Student: The target is a DUF6075 family protein from Halalkalibacter alkalisediminis.

Target sequence: MFLSYEHEKAFFSIREEAAGKYKNNKEYMSVAFLMAGNEELKQKMKPYFDMDEGFFKSALMFEKEDFSTSLQVMAKLAVHLFNNNETVDPLDLIGYLDEDNFELALQVIKFRKYGLDQGYTAKDGNMMIR

Starting minibinder: MREERRELRAIFRSFSLAQRAELVRLLAKANPRGAAEMIRELGLGANPDTYTEEQFEAVFDYLFRKHYGLLEKFLRQIAARNQ

A model of the two together, with the target as the first chain:
């Protein structure tokens, strides 16, 4: 599930900033999951994502931030999983993402479906072995 | 951000019930899945012409959190016609 121990550690660090009602909300935590897996994505997205007040200023984020093509795909995926106000073509995931970001995209989609309650472990203990 | 919430809520509350229903319909056109999810989560009927003032307050709170950009856009569009 998590790509690495560092990804898992970063995710729970971000989750600690969330108000309690969002800590188990898959829509909010999927955005946190993506940010935790890519530091530049986190730096660009986090100012617009307020988990204490529970809102995401995604339109302003896309207006103000200069995303590379690959990071724009990742940011659109975050918004798509959050509220469906963006769309993501699977061929864009395949075509624009390097191996690490592609794996992160696959795992956040899985996270959005199942949430945190599936007994997730670090990547080396992922559900594929079980 | 509290200031933005207060400003947008004041605009929303200045609307007639028909204008608040129009805002819900604009959301449904722009994001049909998002509108359906809101209706389900808030226990609302399919027809926003039937919503009470209390239900519209819940709609505002939900949209501010989940659909901030669309909320602001549609509030300002409707408000501009009242000029």
């Amino acid at each position: 599930m998590f790509l690495s121990y560092e990804h898992e550690k970063a995710f729970f660090s971000i989750r600690e900033e969330a108000a309690g009602k969002y800590k188990n909300n898959k829509e909010y935590m999927s955005v946190a999951f993506l940010m935790a897996g890519n530091e530049e994505l986190k730096q660009k997205m986090k100012p617009y994502f307020d988990m204490d007040e529970g809102f995401f200023k995604s339109a302003l984020m896309f207006e103000k931030e200069d995303f590379s093509t690959s990071l724009q795909v990742m940011a659109k995926l975050a918004v798509h999983l959050f509220n469906n106000n963006e769309t993501v073509d699977p061929l864009d995931l395949i075509g624009y993402l390097d191996e690490d970001n592609f794996e992160l995209a696959l795992q956040v989609i899985k996270f959005r479906k199942y949430g945190l309650d599936q007994g997730y472990t670090a990547k080396d203990g992922n559900m594929m072995i079980r | 951000m509290r200031e933005e919430r207060r400003e947008l809520r004041a605009i929303f509350r200045s609307f007639s019930l028909a204008q608040r229903a129009e805002l819900v319909r604009l959301l449904a056109k722009a994001n049909p899945r998002g509108a359906a999810e809101m209706i389900r989560e808030l226990g609302l009927g399919a027809n926003p012409d039937t919503y009470t003032e209390e239900q519209f307050e819940a709609v505002f709170d939900y949209l501010f959190r989940k659909h901030y950009g669309l909320l602001e856009k549609f509030l300002r569009q409707i408000a501009a016609r009242n000029q």

Tutor: Every structure and every statement about binding here comes from computation, not measurement.

Student: The first candidate is E41F. How does it fare?

Tutor: Predicted binding is about the same, so the starting design remains the running best. The binder's Glu41, in helix 3, lies near the target's Glu27. Phenylalanine removes that pairing of like charges but finds no lasting contact.

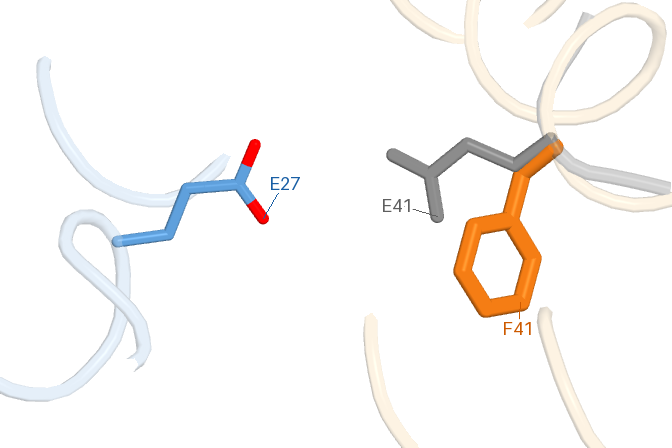
E41F near the target's Glu27, with the old side chain gray, the new one orange and target residues blue. The close-ups each come from a single predicted structure, whose polar contacts are dashed; the text counts only contacts that most of the models share.

Student: What about R2S?

Tutor: It is predicted to bind much more tightly and becomes the running best. Arg2, in the binder's opening loop, has no steady partner, whereas serine rests against the target's Glu53. The binder's Glu4 also settles against the target's Lys57. A small residue may let this end sit closer.

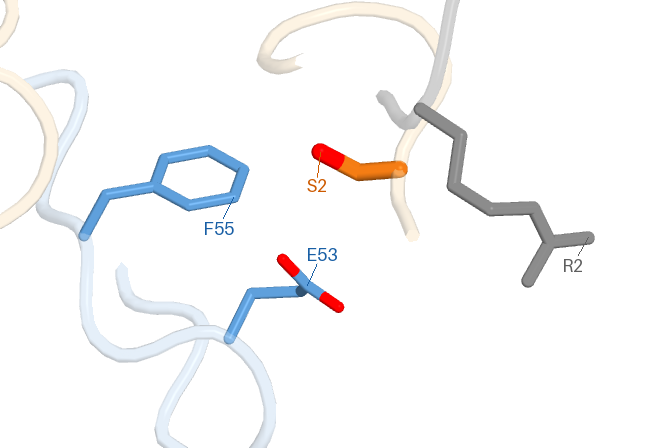
R2S with the target's Glu53 and Phe55.

Student: And N31Y?

Tutor: The calculation strongly disfavors it. The binder's loop residue Asn31 hydrogen-bonds to the target's Asn85 and the backbone of Asn83. With tyrosine, no reliable placement of the binder emerges, perhaps because the ring cannot reproduce those bonds.

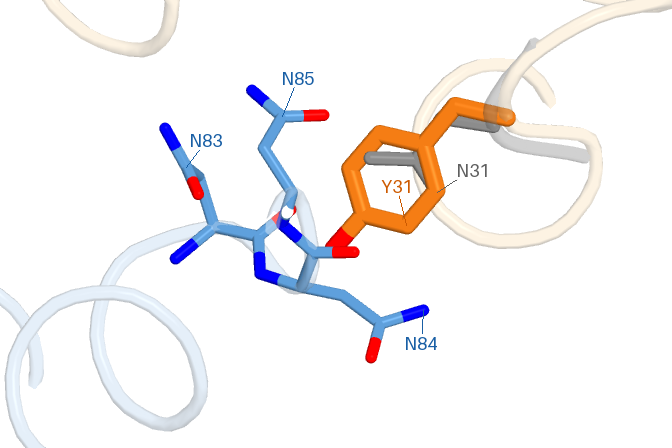
N31Y laid onto the earlier pose, beside the target's Asn83, Asn84 and Asn85.

Student: What does R65Q do?

Tutor: The modelled interaction gets much weaker. Arg65, in binder helix 4, lies against the target's Tyr22 and Gly54. Glutamine hydrogen-bonds to Tyr22 and, through the backbone, to the target's Tyr28, but gives up that packing, which seems to be worth more.

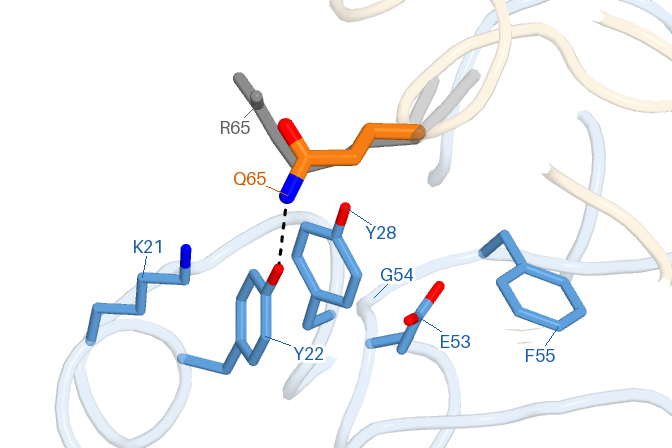
R65Q with the target's Tyr22, Tyr28 and Gly54.

Student: How about G69S?

Tutor: This is favored by the calculation and joins R2S in the running best. Gly69, in binder helix 5, makes no steady contact. Serine adds a hydroxyl, hydrogen-bonds to the backbone of the target's Ser58 and Ala59, and nestles against Ala59. The binder's Glu4 also meets the target's Phe55.

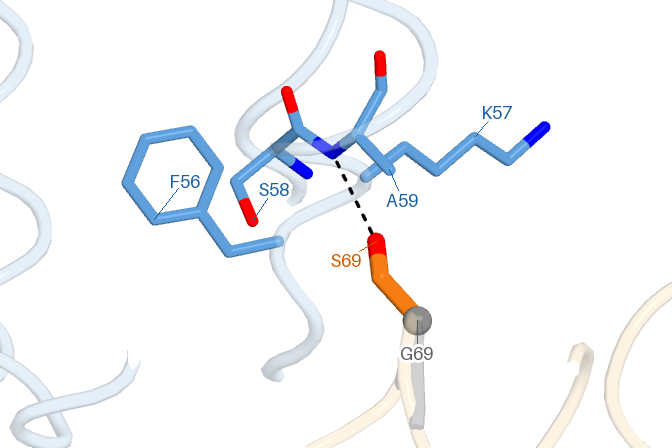
G69S with the target's Ser58 and Ala59.

Student: What happens with N31Y+F64L+H67M?

Tutor: It is predicted to bind far more weakly, with no dependable pose. Besides Asn31, it replaces the binder's Phe64, which touches the target's Phe55, and His67, which contacts the target's Asn83 and Asn85. N31Y alone already unsettles the pose, so the other changes cannot be judged.

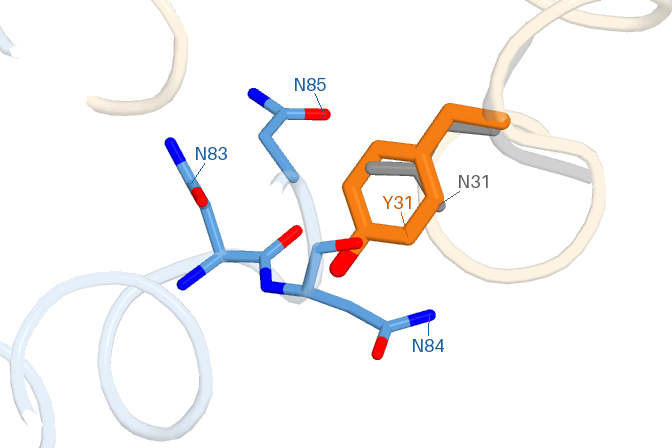
N31Y laid onto the earlier pose, near the target's Asn83, Asn84 and Asn85.

Student: And S2K+Y68D+S69E?

Tutor: The calculation heavily disfavors it and cannot place the binder with confidence. The changes remove both serines, which hydrogen-bond to the target, and the binder's Tyr68, which lies against the target's Phe55 and Lys57. Any of these losses could be responsible.

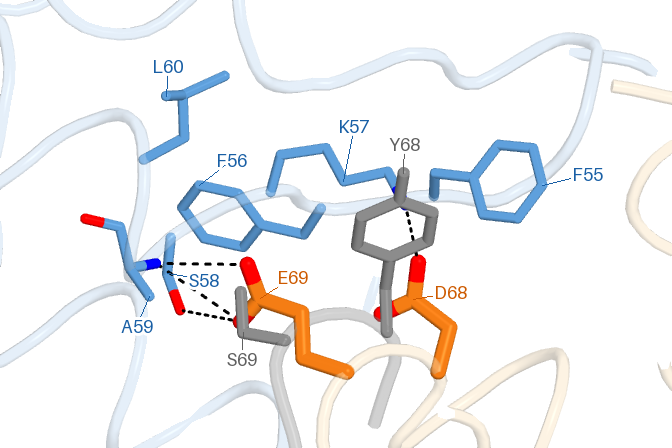
S69E and Y68D with the target's Phe55, Lys57, Ser58 and Ala59.

Student: What of S2Y?

Tutor: Predicted binding becomes much weaker. The binder's Ser2 touches the target's Glu53 and makes a backbone hydrogen bond with it. Tyrosine keeps neither, and the binder's Glu4 leaves the target's Phe55. Like the original arginine, it may be too large here.

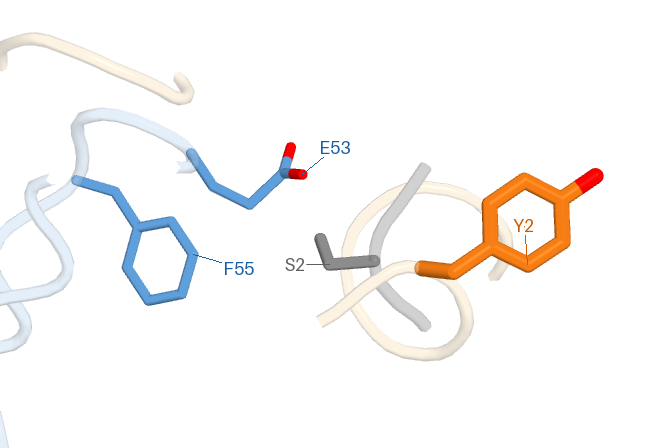
S2Y with the target's Glu53 and Phe55.

Student: How does N31K do?

Tutor: It is strongly disfavored by the calculation. Lysine touches the target's Asn85 and hydrogen-bonds to its backbone, but the bond to Asn83 disappears. The binder's His67 and Leu70 also lose their packing with Asn83 and Asn85, respectively, suggesting that the whole patch is disturbed.

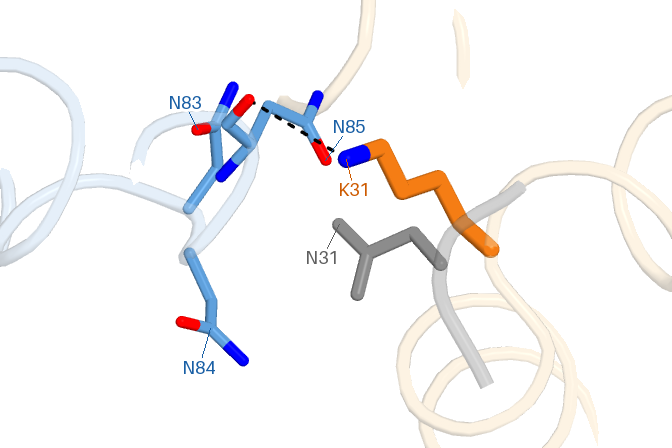
N31K with the target's Asn83, Asn84 and Asn85.

Student: And R65D?

Tutor: The modelled interaction gets weaker. Like glutamine, aspartate trades packing on the target's Tyr22 and Gly54 for hydrogen bonds with Tyr22 and Tyr28. The binder's Lys66 also loses its bond to the backbone of the target's Phe82. The contacts don't explain why the setback is smaller than with glutamine.

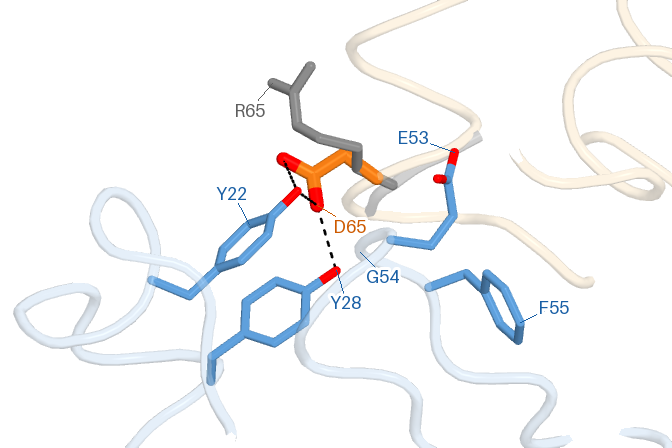
R65D with the target's Tyr22, Tyr28 and Gly54.

Student: What does L70M give?

Tutor: The calculation sees little difference, so Leu70 stays. Either hydrophobic side chain lies against the target's Asn85 from binder helix 5. Extra contacts elsewhere, including the binder's Asn31 with the target's Asn84, bring no clear benefit.

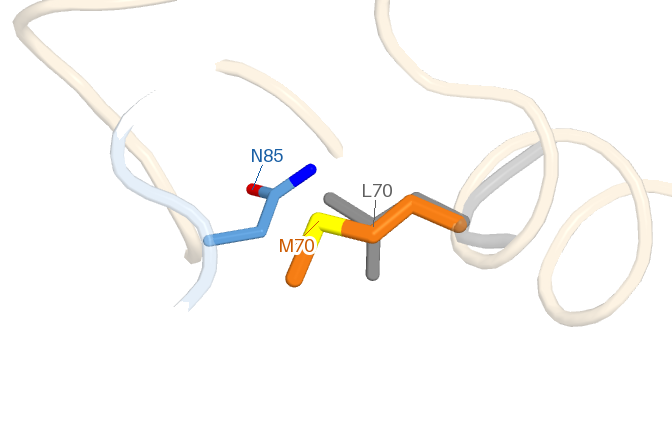
L70M with the target's Asn85.

Student: How about R5Y?

Tutor: Predicted binding holds about level, and the running best stands. Arg5, in binder helix 1, forms a salt bridge and a hydrogen bond with the target's Glu53, which tyrosine only grazes. The binder's Ser2 gains a hydrogen bond to Glu53 and may compensate.

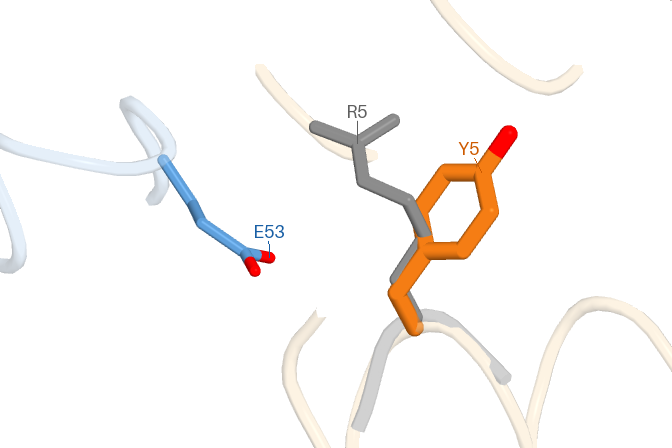
R5Y with the target's Glu53.

Student: And H67S?

Tutor: It is predicted to bind more weakly. From the binder's loop between helices 4 and 5, serine keeps the hydrogen bond to the target's Asn85 but loses histidine's contact with Asn83. The ring probably supplies useful packing.

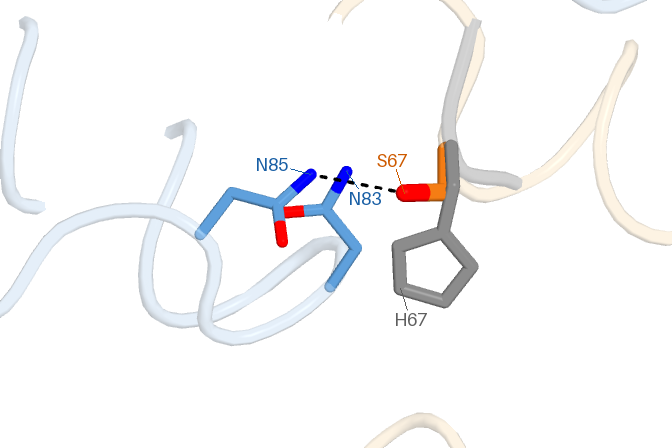
H67S with the target's Asn83 and Asn85.

Student: What happens with R9L+E37K+N47D?

Tutor: The modelled interaction gets stronger, and all three changes enter the running best. In binder helix 3, Glu37 sits near the target's like-charged Glu27, while Lys37 forms a salt bridge with it. Binder positions 9 and 47 have no steady target contact before or after, and Arg5 loses its bridge to the target's Glu53. The charge reversal is a plausible cause of the gain, but no candidate isolates it.

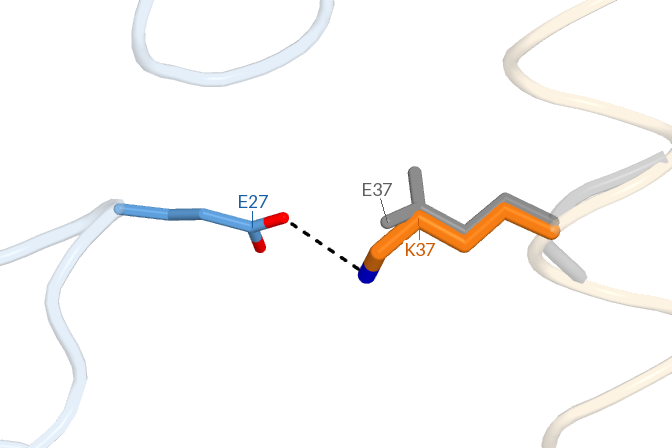
E37K with the target's Glu27.

Student: What about R65Y?

Tutor: The calculation disfavors it. Tyrosine removes a positive charge near the target's Lys21, touches its Glu53 and Gly54, and makes a backbone hydrogen bond with Tyr28. Yet, as with glutamine and aspartate, packing against the target's Tyr22 is lost, which may be the shared cost.

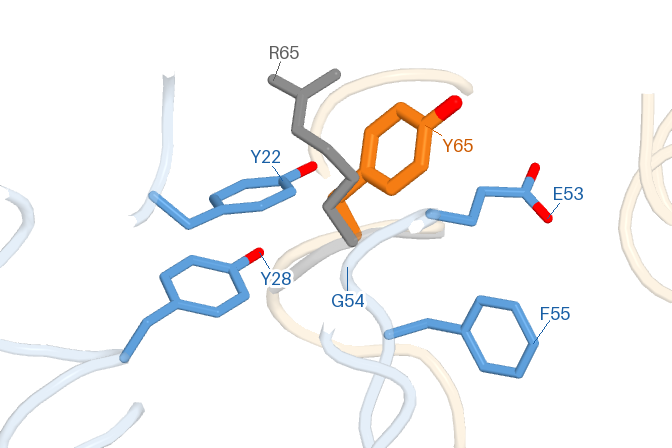
R65Y with the target's Tyr22, Tyr28, Glu53 and Gly54.

Student: And M1Y+Y68R+S69H?

Tutor: Much weaker binding is predicted, and the pose becomes uncertain. The binder's Met1 only brushes the target's Glu53, but Tyr68 and Ser69 engage the target's stretch from Phe55 to Ala59. Arginine might be repelled by Lys57 there, and histidine might crowd the backbone, though the effects cannot be separated.

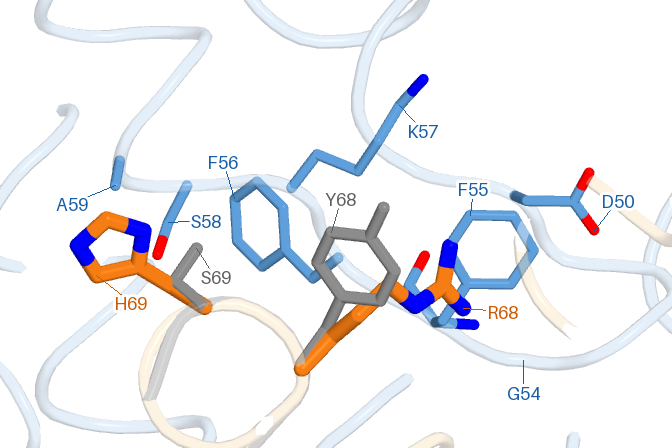
S69H and Y68R laid onto the earlier pose, with the target's Phe55, Lys57, Ser58 and Ala59.

Student: How does N31L fare?

Tutor: The modelled interaction weakens. Leucine is close to asparagine in size, but its side chain cannot hydrogen-bond, and it only skims the target's Asn83, Asn84 and Asn85. Size alone does not appear to suffice.

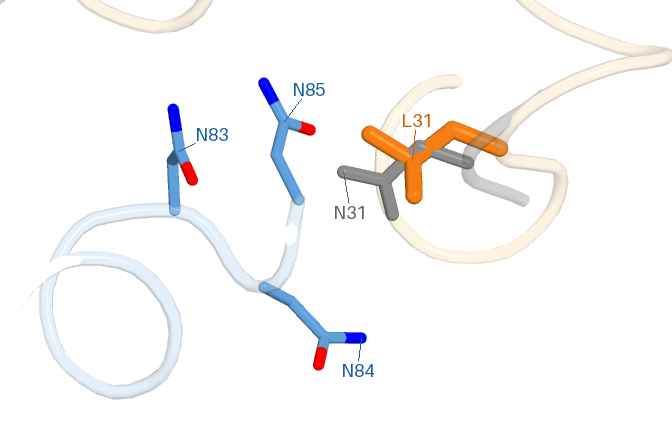
N31L with the target's Asn83, Asn84 and Asn85.

Student: What about M1Y+R5K+H67T?

Tutor: It is predicted to bind far more weakly. Binder positions 1 and 5 hardly reach the target's Glu53 either way. Thr67 keeps the bond to the target's Asn85 but loses Asn83, and the binder's Lys66 stops packing against the target's Phe82. This echoes H67S, though the other changes may contribute.

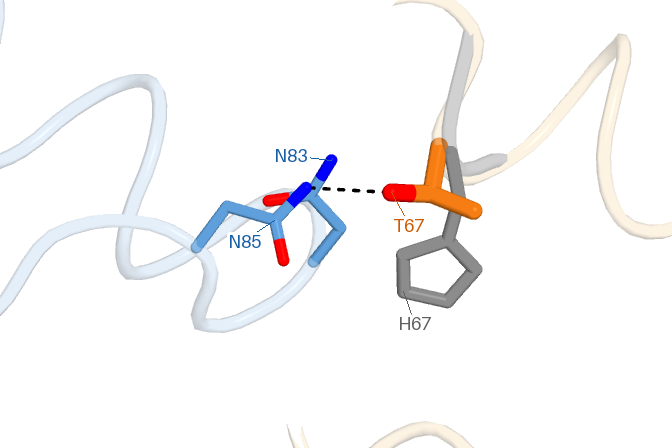
H67T with the target's Asn83 and Asn85.

Student: Which design is best overall?

Tutor: The one carrying R2S+R9L+E37K+N47D+G69S. It is predicted to bind much more tightly than the start, with a confidently modelled interface.

Final sequence: MSEERRELLAIFRSFSLAQRAELVRLLAKANPRGAAKMIRELGLGADPDTYTEEQFEAVFDYLFRKHYSLLEKFLRQIAARNQ

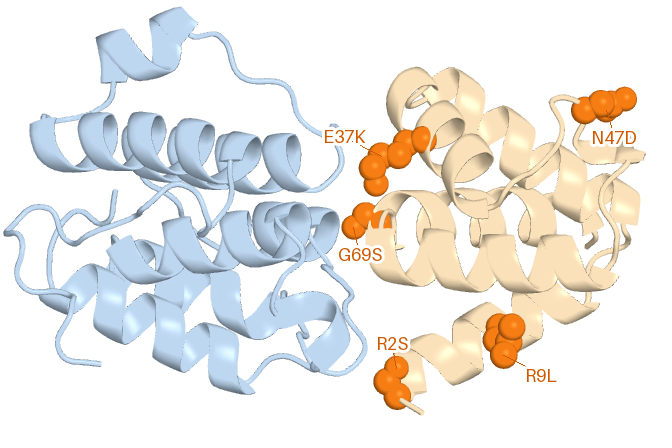
The final complex, with the target pale blue, the binder pale orange and the changed side chains as orange spheres.

Student: So what does this target want from a binder?

Tutor: The predictions favor an interface built on binder residues 64 to 70. Aromatic Phe64 and Tyr68 meet the target's Phe55, and long Arg65 lies against its Tyr22. Lys66, never varied, forms a salt bridge with the target's Glu27 and contacts its Tyr28, Phe82 and Asn83. The binder's His67 and Asn31 engage the target's Asn83 and Asn85 through packing and hydrogen bonds, while position 70 accepts leucine or methionine.

They also favor small, polar serines at binder positions 2 and 69, and possibly a positive charge at 37, facing the target's Glu27. They disfavor bulk at 2, losing the amide at 31 or the ring at 67, and trading Arg65's packing for extra hydrogen bonds.